# Designing a minibinder for a putative 8-oxo-dGTPase

The target was a putative 8-oxo-dGTPase from Bacteroidota. Its binding site spanned a helix near the C terminus, neighbouring strands and nearby loops.

Target sequence: MAINQNILVTADAVVFGKENSKCGYLLLIERKNEPFQQCWAFPGGFVEDDEDLRLAAARELEEETGLKISEDKFRQVGAWGTPGRDPRGRTVTIVFTAEVDINDHQLQAADDASDVKWWPLDKLPKLAFDHQEILDAVLKTCY

The starting design was a helical minibinder of 64 residues: SEEEEYEELKKEYEEAEELLKKDPSKNDGIIRLLFKRIKEKLEEGGDPEEIKEYIRQFFRRMGR

The two are predicted to dock like this:
Amino acid sequence: MAINQNILVTADAVVFGKENSKCGYLLLIERKNEPFQQCWAFPGGFVEDDEDLRLAAARELEEETGLKISEDKFRQVGAWGTPGRDPRGRTVTIVFTAEVDINDHQLQAADDASDVKWWPLDKLPKLAFDHQEILDAVLKTCY
Amino acid sequence: SEEEEYEELKKEYEEAEELLKKDPSKNDGIIRLLFKRIKEKLEEGGDPEEIKEYIRQFFRRMGR
């Protein structure tokens, strides 16, 4: 009775940016590769075998954006696993959120992202995957 | 009734607008996004419990 399961887990970071003590931005990366190439998404990626979920969120955030956040600044929001949410295959993402001051950090896009930006919350681009649904849930439950 | 529930939510939305006028320093991007979501859901007849969640988060962020 072998378990035949091919479900991958990612961790995504919903990071809000403050300027002059006012939260006004959302950190997004522009995807380099398909699916959703050139679309904007939360920083994130696959969880590694020996890595806990919160650590994966912090690692992927730093790798894709240059933003270093202590693990304890993240709040775990929930999980999204609707079949078909990721065209690459069966995935479940675990979502974390944090607030940071945009002036305390330097952004640098990395291998899996073609760009990284603080987007004004009133001018957000269309989001990849189910990330708009995730953002709405963060707003309803965390703020 | 559902009609009474939506009227109560609209009243809370109006109270939120008045509160924000009294404390514009709290009018940040999250507050504006919450307002946008509340207004949209009210106009389309969205799930009242979902609207209540957005309103709760708005008042929490205003310090209520």
């Amino acid at each position: 009775m072998a378990i035949n399961q091919n479900i991958l887990v990612t961790a995504d970071a919903v990071v809000f940016g403050k300027e002059n003590s006012k939260c006004g931005y959302l950190l997004l990366i522009e995807r380099k590769n398909e699916p959703f190439q050139q679309c904007w998404a939360f920083p994130g990626g696959f969880v590694e075998d020996d890595e806990d979920l919160r650590l994966a969120a912090a690692r992927e955030l730093e790798e894709e954006t240059g933003l270093k956040i202590s693990e304890d600044k993240f709040r775990q929001v929930g999980a999204w696993g609707t079949p078909g949410r990721d065209p690459r295959g069966r995935t479940v993402t675990i979502v974390f959120t944090a607030e940071v001051d945009i002036n305390d950090h330097q952004l640098q896009a990395a291998d899996d992202a073609s760009d990284v930006k603080w987007w004004p919350l009133d001018k957000l681009p269309k989001l990849a995957f189910d990330h708009q649904e995730i953002l709405d849930a963060v707003l309803k439950t965390c703020y | 009734s559902e009609e009474e529930e939506y009227e109560e939510l609209k009243k809370e939305y109006e109270e939120a607008e008045e509160l924000l006028k009294k404390d514009p320093s709290k009018n940040d991007g999250i507050i504006r996004l919450l307002f946008k979501r509340i207004k949209e859901k009210l106009e389309e007849g969205g799930d009242p419990e979902e609207i209540k969640e957005y309103i709760r988060q708005f008042f929490r962020r205003m310090g209520r």

No binding measurements enter this account, and every structure and outcome is a prediction.

In the starting model, the binder's second helix and the loop before it lay against target K22 and C23, with a backbone hydrogen bond joining binder G29 to C23. That helix also met target F16, D136, L139 and Y143, while the third helix faced target K140 and Y143. Each variant was built from, and compared with, the best design so far.

## D28→I

D28→I, in the loop before the binder's second helix, was predicted to be harmful. The aspartate had rested against target K22, and with isoleucine the binder could not be placed reliably. A branched, nonpolar side chain may be a poor substitute for a small polar one at the entrance to a helix.

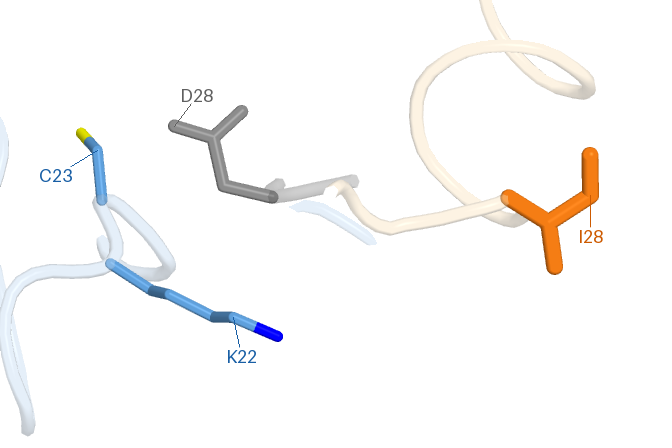
D28→I overlaid on the earlier pose, with the old side chain in gray, the new one in orange and target K22 and C23 in blue. In every panel, a dashed line is a polar contact in that particular model; some don't hold up in repeat predictions, and the text doesn't count them.

## Y54→F

Y54→F, in the third helix, made the modelled interaction much stronger. Tyrosine had touched only target K140, whereas phenylalanine lay against D136, L139 and K140. Elsewhere, binder L33 reached target L124, and binder K41 and E53 gained salt bridges to target D136 and K140, respectively.

Removing the hydroxyl probably let the ring settle against the target helix without burying a polar group. This variant became the best design so far.

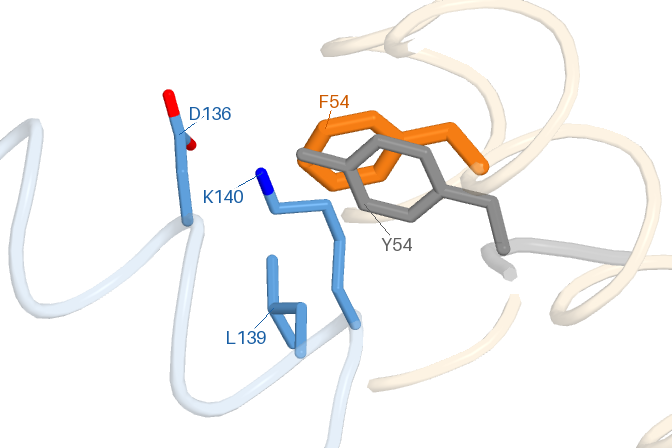
Y54→F beside target D136, L139 and K140.

## R32→D/L33→F/F54→I/R61→E

With R32→D/L33→F/F54→I/R61→E, spread over the second and third helices, the modelled interface deteriorated sharply. No dependable binding arrangement emerged. Binder R32 had formed a salt bridge with target D122, L33 had nestled among target L121, L124 and L139, and R61 had grazed target C23 and Y143. Charge repulsion, crowding among the leucines and loss of the F54 ring could each have contributed.

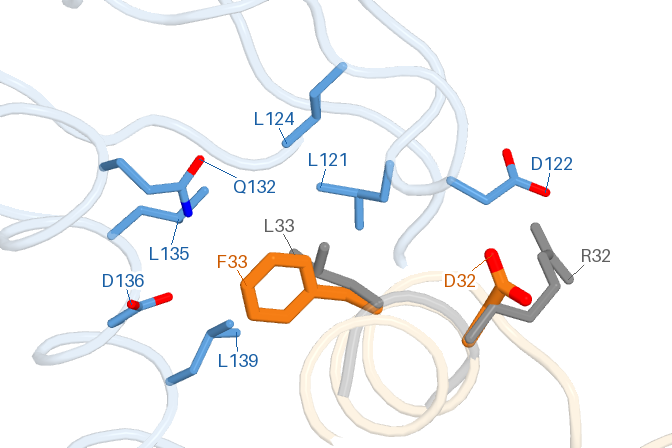
L33→F and R32→D overlaid on the earlier pose, near target L121, D122, L124 and L139.

## E50→Y

The third-helix substitution E50→Y weakened the modelled interaction. Tyrosine kept contact with target K140 but gave up the glutamate's salt bridge, and binder L33 lost touch with target L121. Although the glutamate sat near the like-charged target D136, its attraction to K140 apparently outweighed that cost.

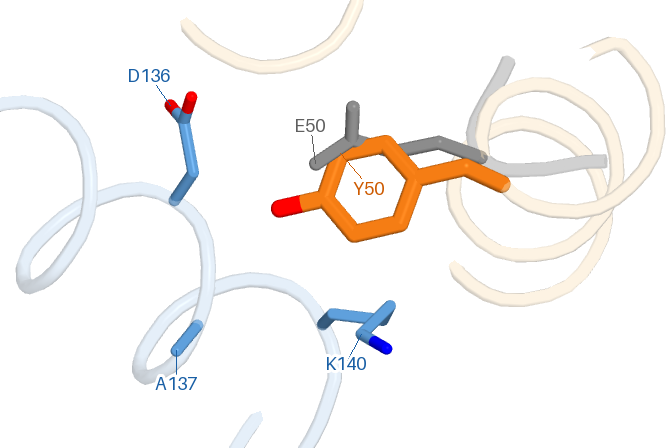
E50→Y with target D136, A137 and K140.

## I30→P

I30→P, near the start of the second helix, was predicted to be very harmful. Isoleucine had filled a hydrophobic patch made of target F16, C23, L121, L139 and Y143, and the proline variant had no trustworthy placement. Proline probably covered too little of this patch and may also have distorted the backbone.

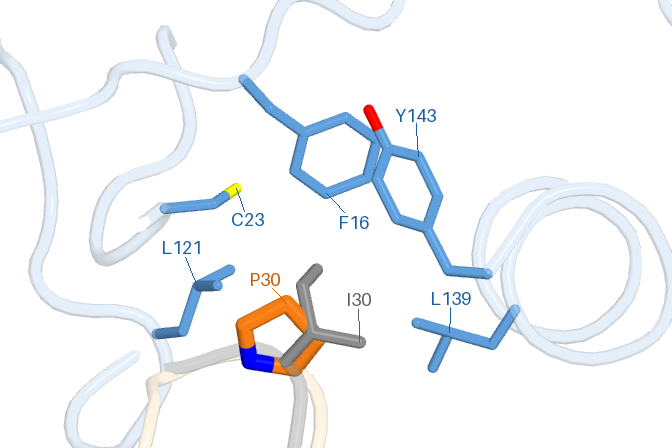
I30→P with target F16, C23, L121, L139 and Y143.

## R32→K

R32→K, in the second helix, was predicted to be harmless but brought no clear gain, so arginine stayed. Its salt bridge with target D122 became a simple contact with lysine, suggesting that this particular bridge mattered little while a positive charge remained nearby.

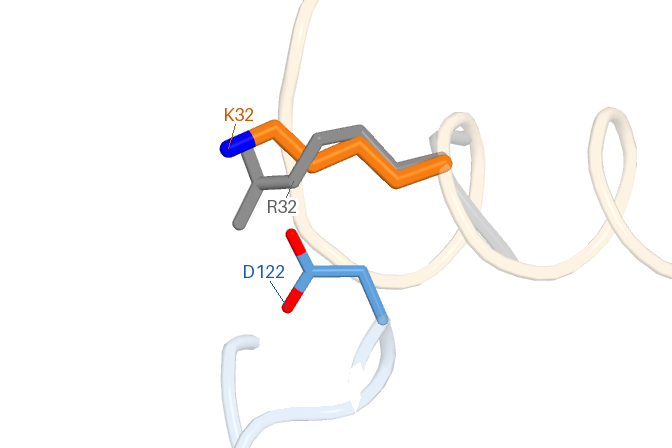
R32→K next to target D122.

## Q57→E/R60→H

The modelled interface deteriorated with Q57→E/R60→H, both in the third helix. Glutamine had touched target K140 and Y143 and hydrogen-bonded to the K140 backbone, while glutamate kept only the Y143 contact. Histidine lost the arginine's light touch on Y143. Glutamate cannot donate a hydrogen bond as glutamine does, but either substitution could have been responsible.

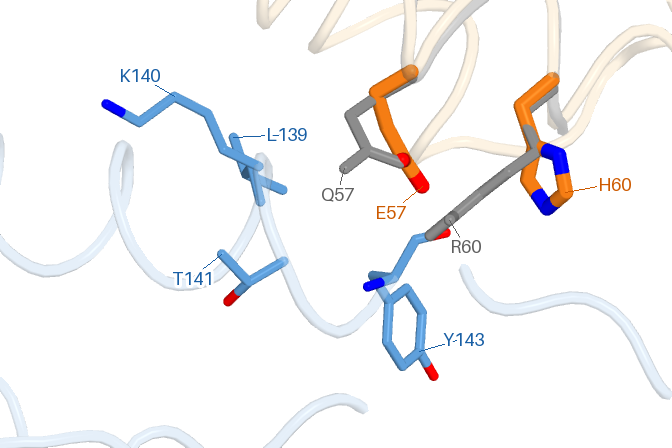
Q57→E/R60→H facing target L139, K140, T141 and Y143.

## S25→E/Q57→A

The modelled interface improved with S25→E/Q57→A, and both were carried forward. In the binder's loop, glutamate retained serine's backbone hydrogen bond to target K22 and added a salt bridge to it. Alanine only brushed target L139, K140 and Y143, but binder R60 now hydrogen-bonded to the K140 backbone, as glutamine had. Binder L33 lost its contact with target L121.

The gain may have come from the new charge pair, from room made for R60, or from both.

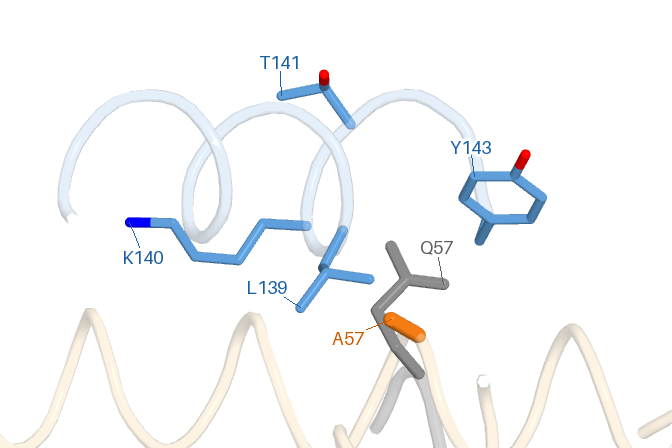
Q57→A facing target L139, K140, T141 and Y143.

## Y6→M/I30→L/L34→I/K52→R

Y6→M/I30→L/L34→I/K52→R was predicted to be helpful and became the best design so far. In the second helix, L30 kept the contacts with target F16, C23, L121 and Y143 but let go of L139. Binder I34 now sat against L139, which the old leucine had scarcely reached. Binder R60 lost a hydrogen bond to the target Y143 backbone.

Binder positions 6 and 52 made no lasting target contact before or after. Better sharing of the hydrophobic surface is therefore a plausible explanation, though no substitution was tested alone.

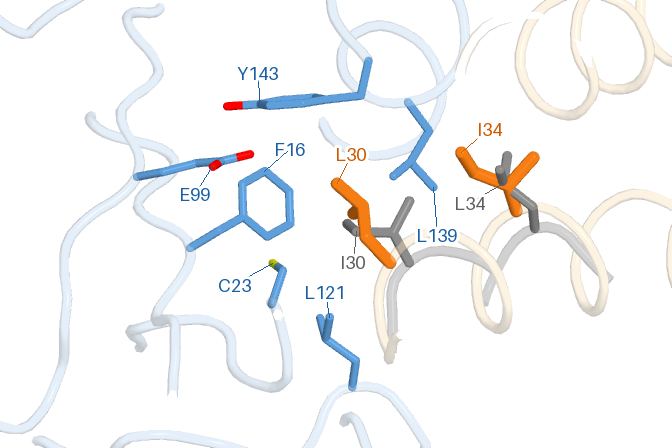
I30→L and L34→I among target F16, C23, L121, L139 and Y143.

## E14→K

E14→K left the modelled interaction essentially unchanged and was not kept. Neither side chain at this first-helix position engaged the target, which probably explains why reversing the charge was tolerated.

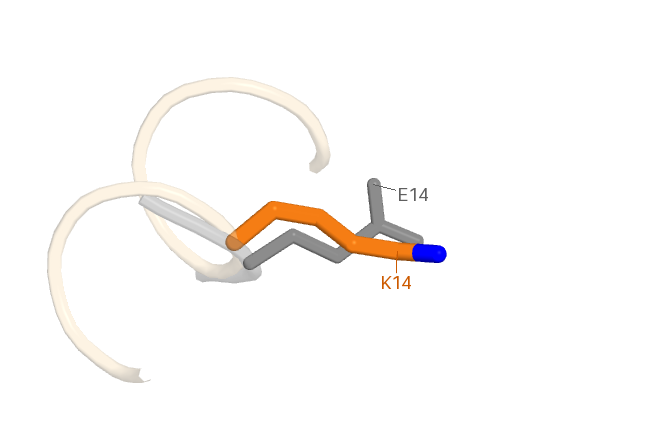
E14→K, with no target residue near enough to draw.

## E53→K/R56→I

With E53→K/R56→I in the third helix, the modelled interaction got weaker. The new lysine still touched target K140, but the salt bridge was gone, as was the hydrogen bond from binder R60 to the K140 backbone. Binder position 56 had no persistent target contact in either form. Placing a positive charge beside K140 is the likelier cause, although the pair was not separated.

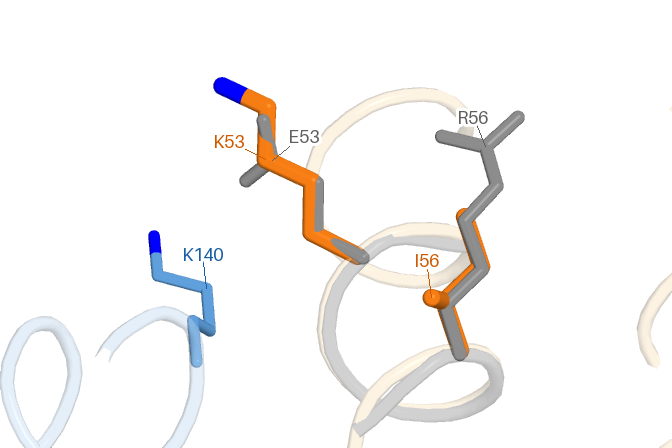
E53→K/R56→I near target K140.

## D28→A

The loop substitution D28→A was predicted to be very harmful. By this stage, the aspartate both leaned on target K22 and hydrogen-bonded to the backbone of C23. Alanine managed only a faint contact with C23. With no side-chain hydrogen-bond acceptor, it presumably could not hold the loop against the target strand.

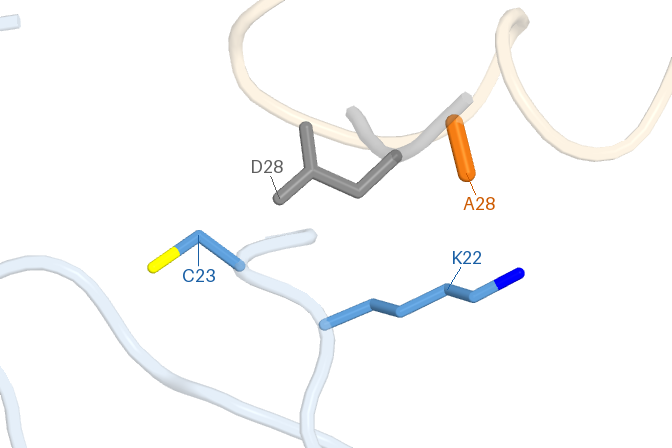
D28→A beside target K22 and C23.

## L33→V/F54→Y/A57→S/R61→S

L33→V/F54→Y/A57→S/R61→S made the modelled interface much worse, leaving the binder's position uncertain. Binder L33 had contacted target L124 and L139, F54 and A57 had lain along the target helix, and R61 had skimmed target C23 and Y143. Restoring tyrosine undid an earlier large gain and is a natural suspect, but the shorter valine and the two serines may have added to the loss.

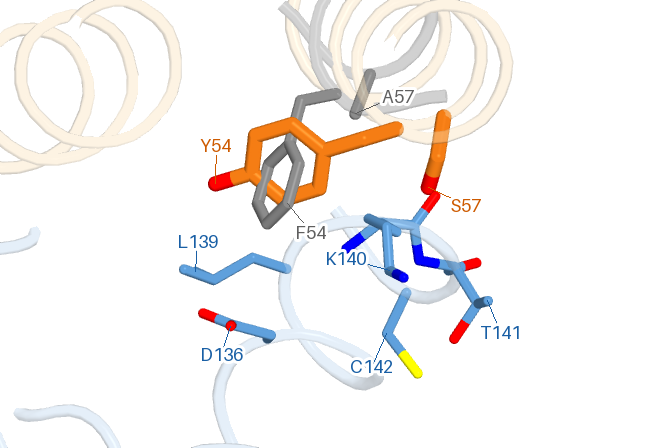
F54→Y and A57→S overlaid on the earlier pose, near target D136, L139, K140 and T141.

## D28→M

D28→M made the modelled interaction much weaker. Methionine kept neither of the aspartate's contacts with target K22 and C23, and the backbone hydrogen bond between binder G29 and C23 disappeared too. New contacts from binder L33 to target L121 and binder R61 to target Y143 did not compensate.

Isoleucine, alanine and methionine had now all fared poorly here, suggesting that aspartate's polar group mattered more than side-chain size.

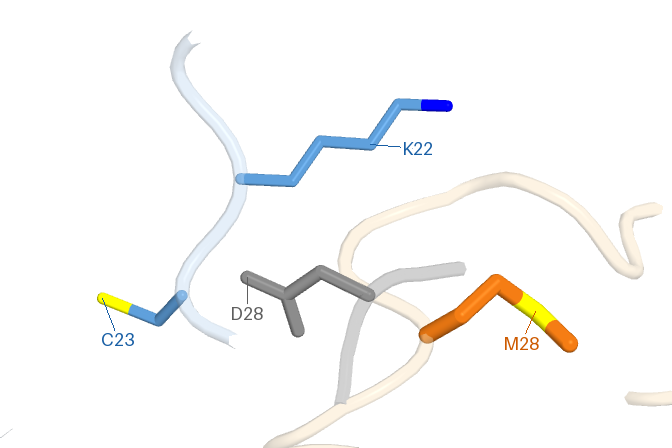
D28→M beside target K22 and C23.

## R64→F

R64→F, at the binder's C terminus, was predicted to be harmful. Neither residue made sustained contact with the target, so the contacts do not explain this result.

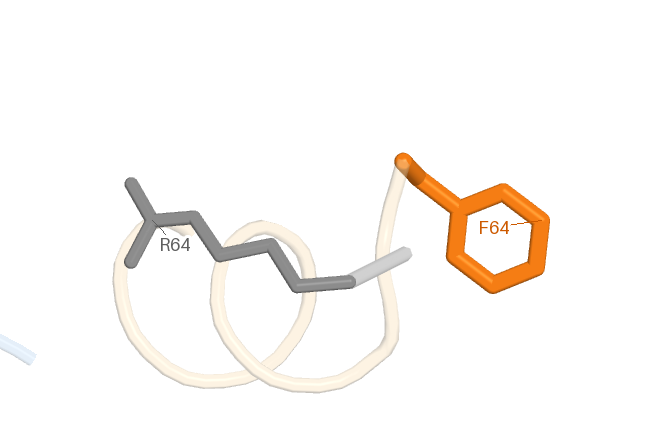
R64→F with the old binder overlaid on the new pose and no target residue near enough to draw.

## L30→M/K36→R/E50→Q/F54→D

The modelled interface deteriorated greatly with L30→M/K36→R/E50→Q/F54→D, and no convincing complex formed. In the second helix, L30 had occupied the patch around target F16, and K36 had just reached target D122. In the third, E50 had paired with target K140, and F54 had covered D136, L139 and K140. Replacing that ring with a negative charge beside D136 looks especially costly, though the individual effects are unknown.

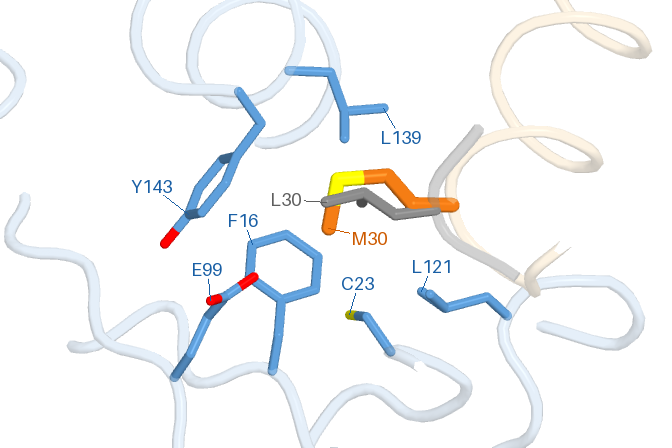
L30→M among target F16, C23, L121, L139 and Y143.

## E25→R/R64→M

E25→R/R64→M was predicted to be very harmful. In the loop, E25 by now only grazed target K22, and arginine made no stable contact. Binder position 64 stayed out of the interface. Binder D28 lost its contact with K22, and G29 its hydrogen bond to target C23.

Binder R32 gained a salt bridge to target D122, L33 and R37 reached target L121 and Q132, and E50 no longer sat close to target D136, yet these changes were not enough. Repulsion between the new arginine and K22 may have displaced the loop. However, replacing R64 alone had also hurt, so it may share responsibility.

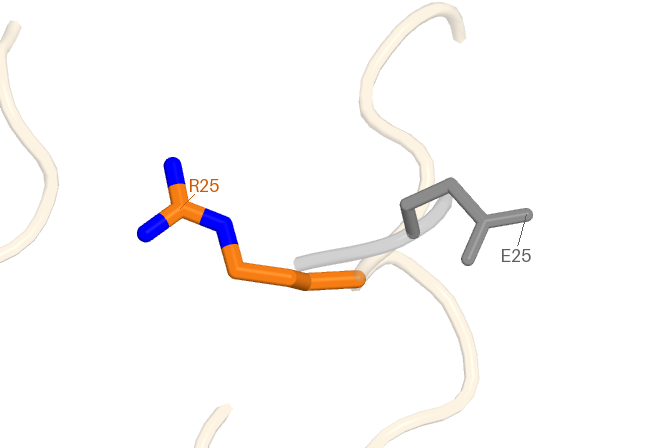
E25→R with the old binder overlaid on the new pose and no target residue near enough to draw.

## The resulting design

The best design overall came from Y6→M/I30→L/L34→I/K52→R, added to Y54→F and S25→E/Q57→A. Its modelled interface was far better than the starting one and was predicted with confidence.

Final sequence: SEEEEMEELKKEYEEAEELLKKDPEKNDGLIRLIFKRIKEKLEEGGDPEEIREFIRAFFRRMGR

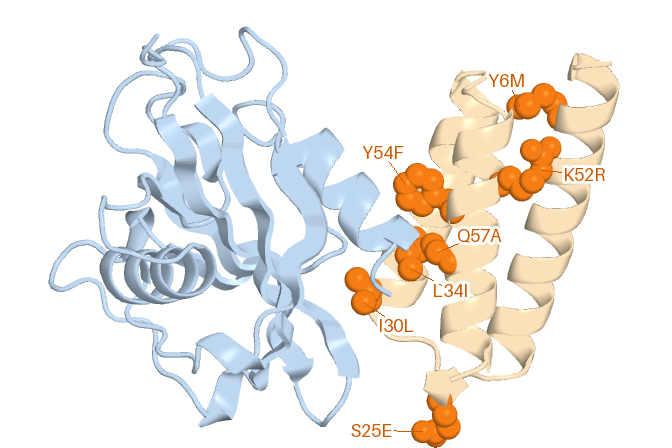
The whole final complex, with the target in pale blue, the binder in pale orange and side chains that differ from the start as orange spheres.

## What this target wants from a binder

The predictions favor a hydrophobic centre. Binder L30 covered target F16, C23, L121 and Y143, L33 met target L124 and L139, and I34 also reached L139. At binder position 54, they strongly favor phenylalanine over tyrosine against the target helix.

At the target strand, they favor aspartate at binder position 28 and an intact backbone hydrogen bond from G29 to target C23. At the target helix, they favor complementary charges, with binder E50 and E53 facing K140, and R37 and K41 facing D136, although the latter two were never varied. A small residue at binder position 57 was compatible with R60 reaching the K140 backbone.

The predictions argue against nonpolar residues at binder position 28, proline at 30 and loss of the acidic partners of target K140. More tentatively, they disfavor a positive charge at binder position 25 and hydrophobic replacements for R64.